Substitutions in an antibody Fv against a bacterial DUF7352 protein

A glutamate stood out on the target surface, its negative charge set between a tyrosine-bearing loop and a phenylalanine. It belonged to a bacterial DUF7352 domain-containing protein, of which the sequence here may be one domain. The binder was an antibody Fv. All structures were computed, and every verdict rests on a prediction about the interface, with no affinity measured.

Target sequence: MKVVWKYELNKRGIVFAKMPLGAEILSIQAQNNVPCIWALVDPEAELTDRAFETLATGEKVEDDNRRKYIGTYQMYGGEFVFHCFELLKK

Starting Fv: VH: QVQLQQSGPGLVKPSQTLSLTCGISGDSVNNPLAQFNWLRQSPSRGLEWLGRTKIFQSARNDYAVSMKSRITINPDTSRNQFSLQLNSVTPEDTAVYYCARLMLDEEYLFTIYFDVWGRGTLVTVSS VL: QSVLTQPPSASGTPGQRVTISCSGSSSNIGGNGVNWYQQVPGKPPKLLIYYNEKRSSGVSDRFSGSKSGTSASLAISGLQSEDEADYYCEAWDNSPRELVFGGGTKLTVL

A model of the two together, with the target as the first chain:
């Protein structure tokens, strides 16, 4: 059985979230100015760390083939626009 | 050590354009984690946000609803500064004008606040 | 007339605790964090408290903030003469999408 769980991202830069193994990232959106990832998970799977990097428009993105684009969202009515990437293991 | 240095005339005649400039040291007007703003303060209206410039947004500068028909805020990346132009001024526009940096907090809930302010410029609108 | 409502003045004697209120609506304080600024006469505002309760770097723990519903409060304990200043609350307003301030509170220390 799979369900959708929400994971809040509460800072810039690299954030680790503990997700059930095999979790599928569905989307990222701001909810009340809090960035949230929704993932399709098996609640019975063991937890593993997943890493996400948040960058503002105009910030440098390292070209090291480790980043999978997750999504873009706006905060404060568009005052800041952020881009989220998952950092994949090498 | 970020500093904001304001310049511009202190006296403007009614119906003319108020024009101010804010120089930035210790940061860049292109800083993607910051936005550069103009505010003003008067006894009758208190502290008012006027608008900001956003270089890396898909858009236009964002202005207070009450001001958007008369205001322009432009960045100047080559001089590392940003400007305010307020058209068709009246005596109600007399105020101390501030430039300020709105900064995105590094650690807490993507919060925003004004962390650096210029010294202020008194602008009087009078015949 | 400011979007956020503050009392125009407050006073206390050294050592007392003083609170300053800030009242807004669901579109600003009700849904967003509140910042507080201190302004000493002749100087620009200085960030004191951000996101309801967090103290800016170098701010004494005598200053504290809180939020409940559509209202916020700044408290100053152990009042000192150097606390005499104007205090402003500020928040993002979702409609019409702008930053809004309170009218300011002039604190007098007797």
């Amino acid at each position: 059985m799979k369900v959708v769980w929400k994971y809040e991202l509460n800072k810039r830069g690299i954030v680790f979230a503990k997700m059930p193994l095999g979790a599928e990232i569905l989307s990222i959106q701001a909810q009340n100015n809090v960035p949230c990832i929704w993932a399709l998970v098996d609640p019975e799977a063991e937890l593993t760390d997943r890493a996400f990097e948040t960058l503002a428009t105009g910030e440098k993105v390292e070209d090291d083939n480790r980043r999978k684009y997750i999504g873009t969202y706006q905060m404060y009515g568009g005052e800041f626009v952020f881009h989220c990437f998952e950092l994949l293991k090498k | 050590q970020v500093q904001l240095q304001q310049s511009g005339p202190g006296l403007v005649k009614p119906s003319q354009t108020l024009s101010l400039t804010c120089g930035i040291s210790g940061d860049s007007v292109n800083n993607p984690l910051a936005q550069f703003n103009w505010l003003r303060q008067s006894p009758s209206r208190g502290l008012e946000w006027l608008g900001r410039t956003k270089i890396f947004q898909s858009a236009r500068n964002d202005y207070a609803v009450s001001m958007k028909s008369r205001i322009t805020i432009n960045p100047d990346t080559s001089r590392n500064q940003f400007s305010l132009q307020l058209n068709s001024v009246t005596p109600e526009d007399t105020a101390v004008y501030y430039c300020a940096r709105l900064m995105l907090d590094e650690e807490y809930l993507f919060t925003i606040y004004f962390d650096v302010w210029g010294r202020g410029t008194l602008v009087t609108v009078s015949s | 007339q400011s979007v956020l409502t503050q009392p125009p003045s407050a006073s206390g004697t050294p050592g007392q605790r003083v609170t300053i209120s800030c009242s807004g609506s669901s579109s600003n304080i009700g849904g967003n964090g509140v910042n507080w600024y201190q302004q000493v006469p002749g100087k620009p505002p200085k960030l004191l408290i951000y996101y309801n309760e967090k103290r800016s770097s170098g701010v004494s723990d005598r200053f504290s903030g809180s939020k409940s519903g559509t209202s916020a409060s700044l408290a100053i304990s152990g009042l000192q003469s150097e606390d005499e200043a104007d205090y402003y609350c500020e928040a993002w307003d979702n409609s019409p999408r702008e930053l809004v301030f309170g009218g300011g509170t002039k604190l007098t220390v007797l």

Binder residues carry H: for the heavy chain or L: for the light chain, and target residues have no prefix. Numbering runs sequentially along each chain.

The glutamate, Glu79, began with a salt bridge to H:Arg52 and a backbone hydrogen bond to H:Gln35. The third heavy-chain loop lay against Asn10, Arg12, Tyr76, Phe80 and Phe82, while the light chain met Tyr76, Gly77 and Glu79. At each step a script altered the incumbent, the best design so far, and the variant was compared with it.

Step 1 combined H:Leu33→Val with H:Ile112→Thr, and the result was expected to be a weaker binder. Valine still touched Arg12 and Glu59, but threonine reached only Phe80, where isoleucine had also covered Tyr76. L:Trp92 lost contact with Glu79 too. Reduced nonpolar cover may have been the cost, although neither substitution was tested alone. The starting design stayed.

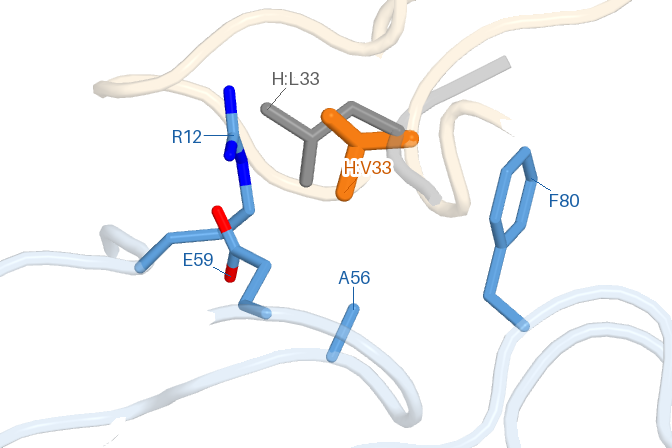
H:Leu33→Val near Arg12 and Glu59, with the old side chain gray, the new one orange and target residues blue. Each close-up shows one of several predicted models, with close polar atoms joined by dashes; the text goes by what most predictions agree on, which may be fewer bonds.

In step 2, H:Leu104→Tyr and H:Tyr108→Met gave a predicted weaker binder. The leucine had rested against Arg12, Phe80 and Phe82, whereas the tyrosine at 108 had only grazed Asn10. The variant could not be placed reliably on the target, so there were no new contacts to interpret. It was dropped.

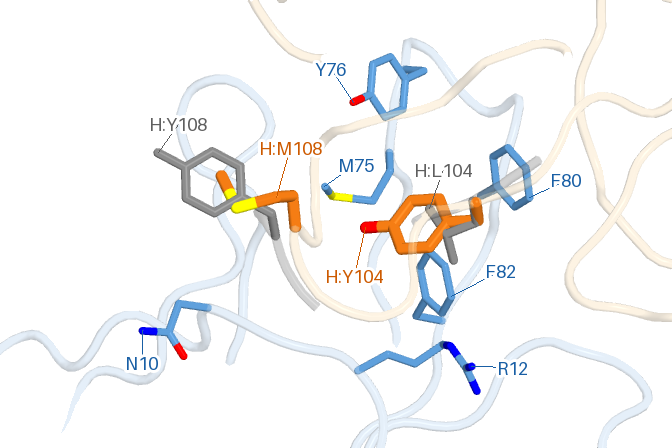
H:Leu104→Tyr and H:Tyr108→Met with Asn10, Arg12, Phe80 and Phe82.

Step 3 tried H:Phe110→Met, which left expected binding about the same. Phenylalanine had nestled among Asn10, Lys11, Arg12, Pro35, Thr54, Met75 and Phe82. Methionine retained only the backbone hydrogen bond to Tyr76, while the backbone of H:Glu106 gained one to Arg12. These contacts did not explain why so much packing could go at no evident cost. Phenylalanine was kept.

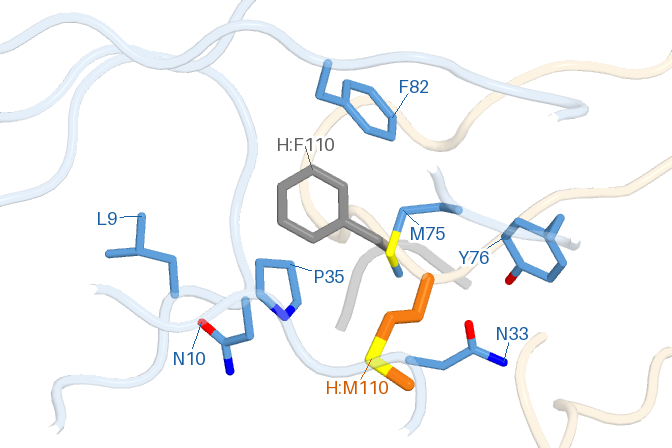
H:Phe110→Met with Pro35, Met75, Tyr76 and Phe82.

With H:Gln35→Arg, step 4 produced what was expected to be a stronger binder. Glutamine had hydrogen-bonded to the backbone of Glu79 and leaned on Phe80. Arginine did both, and also packed against Glu79 and formed a salt bridge with it. Its long, positively charged side chain probably let it serve both the backbone and the carboxylate of that residue. This variant became the incumbent.

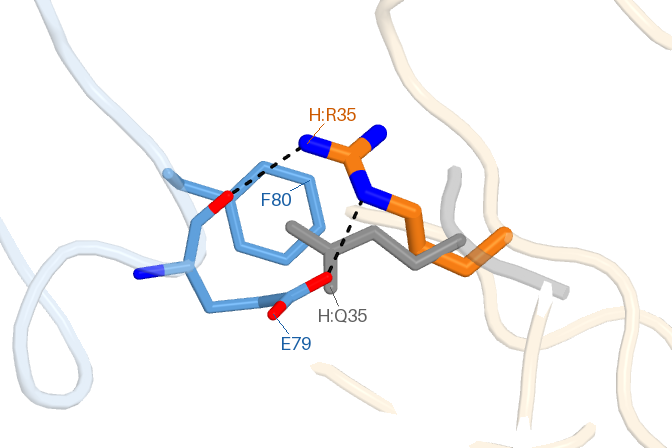
H:Gln35→Arg beside Glu79 and Phe80.

Step 5 paired H:Thr111→Ser with L:Gly31→His, and predicted binding was essentially unchanged. Before and after, the heavy-chain position only brushed Tyr76 and the light-chain position only brushed Asn33. Such marginal contacts apparently offered little to gain or lose, and neither substitution was retained.

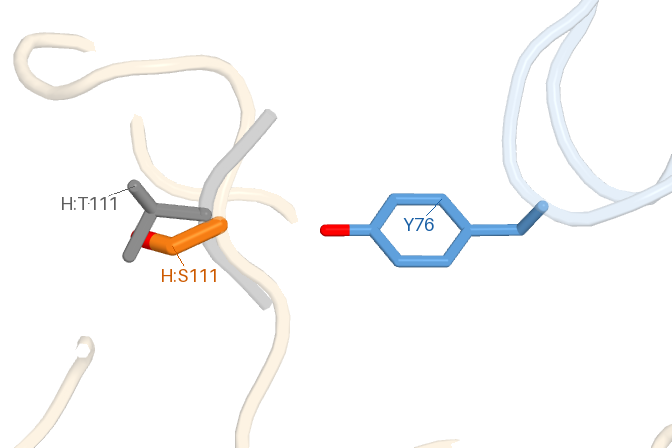
H:Thr111→Ser next to Tyr76.

H:Arg60→Lys and H:Leu109→Arg came together in step 6, yielding an expected stronger binder. Position 60 gave up a faint contact with Gly77. Arginine at 109 preserved the backbone-to-backbone hydrogen bond with Asn10 but lacked the packing that leucine had made in the incumbent against Lys11, Arg12 and Phe82. The contacts left the gain unexplained, and both substitutions were carried forward.

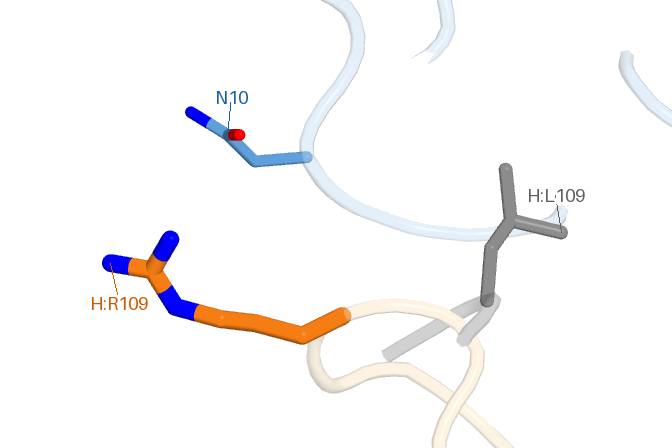
H:Leu109→Arg near Asn10, with the old binder overlaid on the new pose.

Step 7 introduced H:Pro32→Asn, H:Leu104→Tyr and H:Tyr108→Leu, and a much weaker binder was predicted. Asparagine bonded to the Thr57 backbone and touched Gly58, but lost proline's contact with Glu59. Tyrosine at 104 still met Phe80 and Phe82, and position 108 remained peripheral. Elsewhere, H:Leu33 left Glu59, and a salt bridge that H:Lys54 had made with Glu79 disappeared. The new hydrogen bond evidently did not offset the other changes, and the set was discarded.

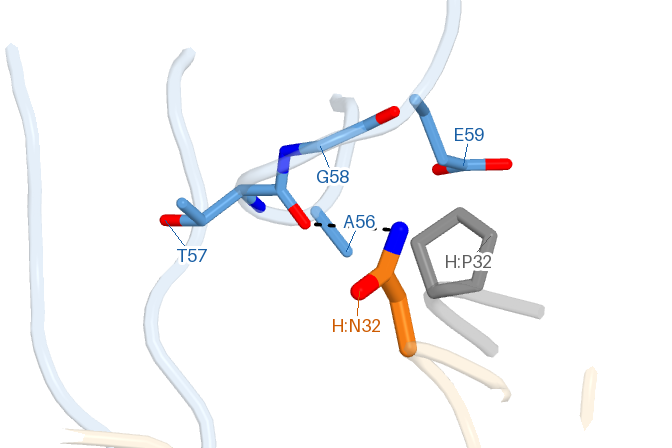
H:Pro32→Asn beside Thr57, Gly58 and Glu59.

The step 8 variant, carrying H:Glu107→Gln and L:Trp92→Tyr, was expected to be a weaker binder. Neutral glutamine could not maintain the salt bridge to Lys11. Tyrosine stayed against Tyr76 and bonded to its backbone, but lost tryptophan's contact with Glu79, while L:Arg97 lost a salt bridge there. The missing charge pairs were a plausible cause, and the incumbent stood.

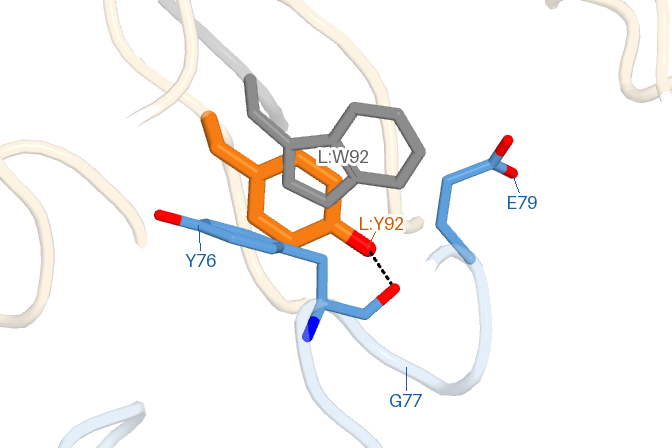
L:Trp92→Tyr with Tyr76, Gly77 and Glu79.

Step 9 made H:Leu33→Arg and H:Arg35→Tyr, for an expected binder far weaker than the incumbent. Arginine at 33 gained a salt bridge to Glu59 and a hydrogen bond to the Thr54 backbone, but brought its charge close to Arg12, which leucine had simply packed against. Tyrosine at 35 kept the backbone bond to Glu79 without the salt bridge, though H:Lys60 picked one up. Repulsion at 33, lost charge at 35 or both may have been responsible. Neither was adopted.

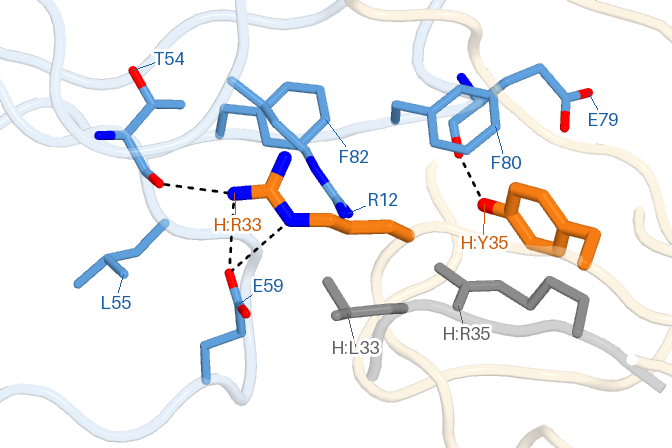
H:Leu33→Arg and H:Arg35→Tyr with Arg12, Glu59, Glu79 and Phe80.

A much weaker binder was the prediction for step 10, which combined H:Pro32→Phe, H:Arg52→Gln and H:Glu107→Asp. The original residues had respectively touched Gly58 and Glu59, paired with Glu79, and paired with Lys11. Glutamine removed a positive charge and aspartate shortened a negative side chain, but with no dependable model of the complex, the cause remained open. The variant was set aside.

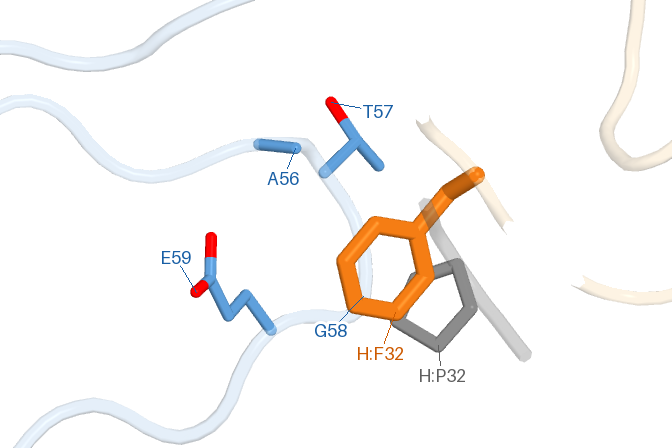
H:Pro32→Phe near Thr57, Gly58 and Glu59.

Step 11 tested L:Arg97→Ile, and the variant was expected to bind about as well as the incumbent. Arginine had bonded to the Gly77 backbone and formed a salt bridge with Glu79, whereas isoleucine hardly reached Gly77. H:Lys54 also lost its bridge, while H:Arg35 gained packing on Glu79 and H:Phe56 on Thr57 and Gly58. Not every charged partner of Glu79 seemed equally necessary. The arginine stayed.

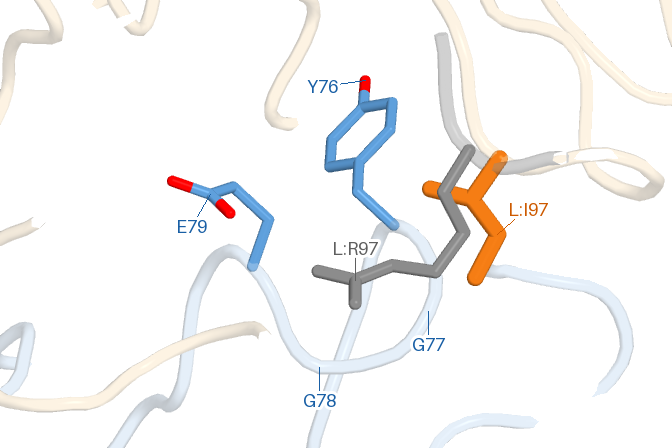
L:Arg97→Ile with Gly77, Gly78 and Glu79.

In step 12, H:Arg109→Leu and H:Phe110→Leu made for a predicted weaker binder. Leucine at 109 took over much of the surface that phenylalanine had covered, including Lys11, Arg12, Thr54 and Phe82, and leucine at 110 kept only the backbone bond to Tyr76. Since methionine had shed similar packing without penalty, lost contacts at 110 were an incomplete explanation. Undoing part of step 6 may also have mattered, and the pair was rejected.

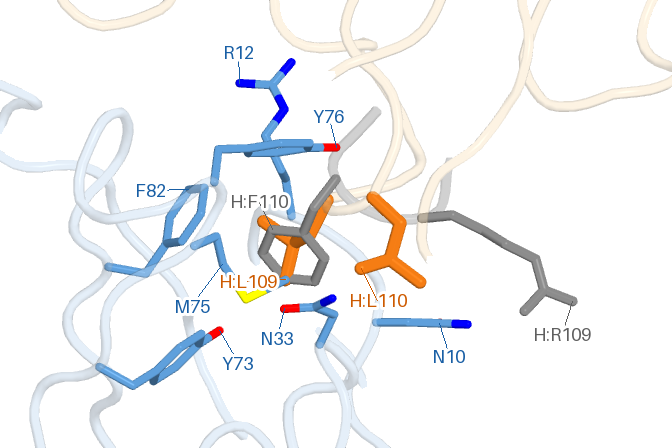
H:Arg109→Leu and H:Phe110→Leu with Asn10, Arg12, Tyr76 and Phe82.

Step 13 joined H:Ile55→Leu to H:Phe110→Val and was expected to give a far weaker binder. Position 55 went from no stable contact to skimming Thr57. Valine touched Met75 and Phe82 but no longer reached Lys11, Arg12, Pro35 or Thr54. Salt bridges from H:Glu107 to Lys11, and from H:Lys54 and L:Arg97 to Glu79, vanished. A short, branched residue may have unsettled the loop, though its effect was not isolated. The incumbent was retained.

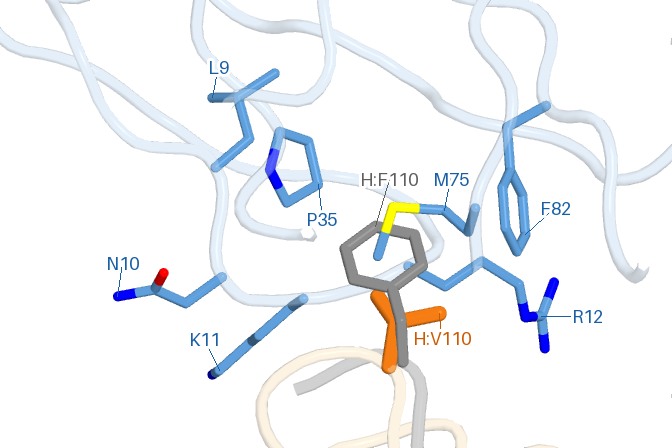
H:Phe110→Val with Lys11, Arg12, Pro35, Met75 and Phe82.

Step 14 installed H:Phe110→Trp and H:Ile112→Trp, and the expected binder was much weaker. Tryptophan at 110 kept extensive packing and bonded to the Leu9 backbone, but lost the bond to Tyr76. At 112, contact shifted from Tyr76 to Glu79 while Phe80 was retained. H:Glu107 also parted from Lys11. The bulky rings may have pushed the loop out of its preferred position, and neither was kept.

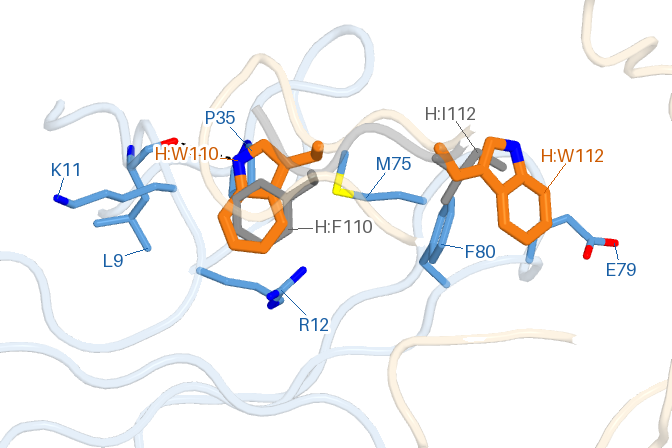
H:Phe110→Trp and H:Ile112→Trp with Leu9, Pro35, Met75, Glu79 and Phe80.

H:Arg35→Lys, alone in step 15, was expected to make a far weaker binder. Lysine still bonded to the Glu79 backbone and packed on Phe80, but formed no salt bridge. L:Arg97 lost its own, while H:Arg109 gained one with Glu8. Positive charge alone was therefore insufficient, and arginine's broad guanidinium group probably supplied a geometry that lysine's single amine could not. Arginine remained.

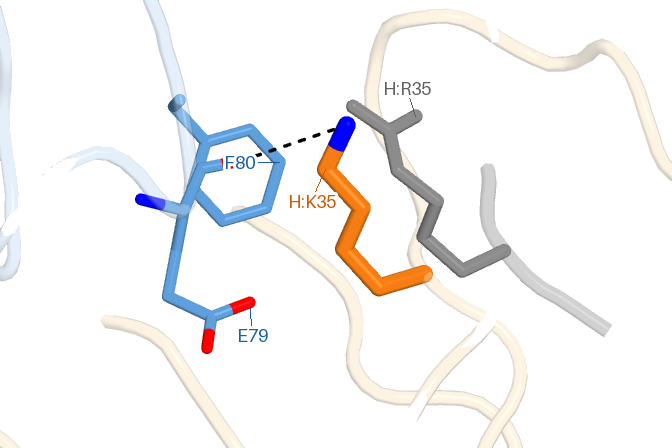
H:Arg35→Lys beside Glu79 and Phe80.

Step 16 brought H:Pro32→Val, H:Glu106→Asp and L:Leu99→Gly, and a stronger binder was expected. Valine preserved the packing on Gly58 and Glu59, and position 99 had no lasting target contact either way. Where glutamate had scarcely touched Arg12, the shorter aspartate formed a salt bridge and a backbone-to-backbone hydrogen bond with it. L:Asn32 also engaged Asn33 and Tyr76, although the H:Lys54 bridge was lost. The Arg12 pairing was an attractive explanation, but credit belonged to the whole set, which entered the incumbent.

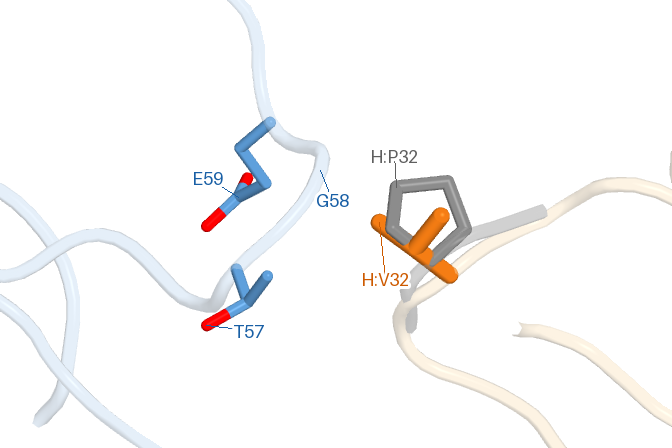
H:Pro32→Val with Thr57, Gly58 and Glu59.

For step 17, H:Thr111→Met and L:Asn94→Met, the prediction was a weaker binder. Position 111 still only grazed Tyr76. Methionine at 94 kept the packing on Tyr76 but gave up asparagine's contact and backbone hydrogen bond with Gly77, while L:Arg97 regained a bridge to Glu79. These changes did not establish a cause, and both substitutions were dropped.

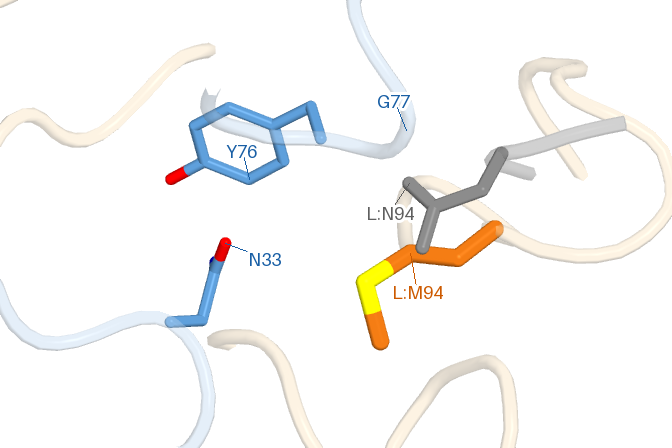
L:Asn94→Met with Asn33, Tyr76 and Gly77.

Step 18 combined L:Asn32→Thr with L:Asn94→Leu, giving an expected stronger binder. Both new residues packed on Tyr76, as the asparagines had, but the hydrogen bonds to Asn33 and Gly77 were gone. H:Arg35 gained packing on Glu79, and H:Phe56 on Gly58. Less polar neighbours may have suited the tyrosine ring, although methionine at 94 had not helped in its own pairing. Losing the Gly77 bond was thus unlikely to explain step 17 alone. Both substitutions were accepted.

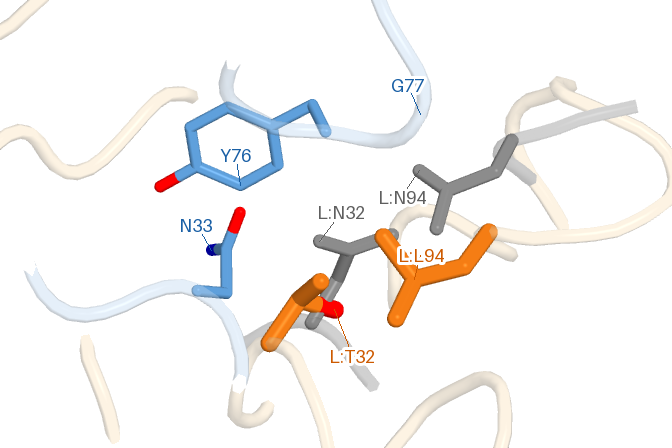
L:Asn32→Thr and L:Asn94→Leu with Asn33, Tyr76 and Gly77.

This was the best design overall, expected to be a far stronger binder than the start, with a confidently predicted interface. It carried H:Pro32→Val, H:Gln35→Arg, H:Arg60→Lys, H:Glu106→Asp, H:Leu109→Arg, L:Asn32→Thr, L:Asn94→Leu and L:Leu99→Gly.

Final Fv: VH: QVQLQQSGPGLVKPSQTLSLTCGISGDSVNNVLARFNWLRQSPSRGLEWLGRTKIFQSAKNDYAVSMKSRITINPDTSRNQFSLQLNSVTPEDTAVYYCARLMLDDEYRFTIYFDVWGRGTLVTVSS VL: QSVLTQPPSASGTPGQRVTISCSGSSSNIGGTGVNWYQQVPGKPPKLLIYYNEKRSSGVSDRFSGSKSGTSASLAISGLQSEDEADYYCEAWDLSPREGVFGGGTKLTVL

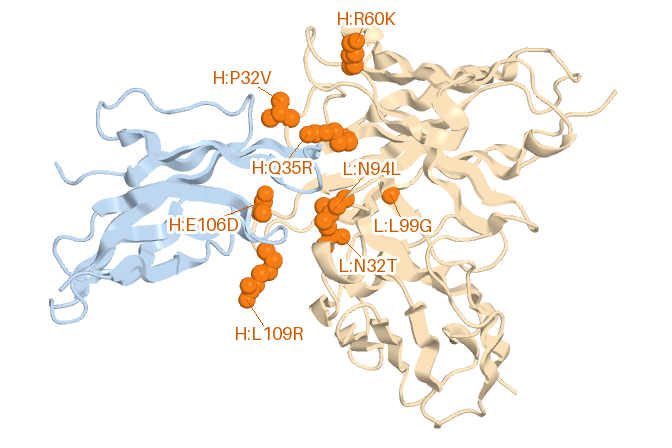
The whole final complex, with the target pale blue, the binder pale orange and side chains that differ from the start as orange spheres.

The predictions favored, most clearly, arginine at position 35 of the heavy chain, engaging both the backbone and the charge of Glu79. H:Arg52 and L:Arg97 also paired with that glutamate, though the latter was replaceable. Along the target's Glu8 to Arg12 stretch, the favored design matched charge with opposite charge: H:Asp106 with Arg12, H:Glu107 with Lys11, and H:Arg109 with Glu8.

Nonpolar packing completed the preferred interface. H:Phe110 sat among Pro35, Met75 and Phe82, with methionine a tolerated alternative. H:Leu104 covered Phe80 and Phe82, and H:Ile112 spanned Tyr76 and Phe80. L:Thr32, L:Trp92 and L:Leu94 surrounded Tyr76, while H:Val32, H:Leu33 and H:Phe56 lay along Thr57 to Glu59.

The predictions argued against replacing H:Arg35, even with lysine. More tentatively, because these substitutions came in combinations, they disfavored a positive charge beside Arg12, removal of the acid facing Lys11, tyrosine in place of H:Leu104, valine, leucine or tryptophan in place of H:Phe110, and threonine or tryptophan in place of H:Ile112.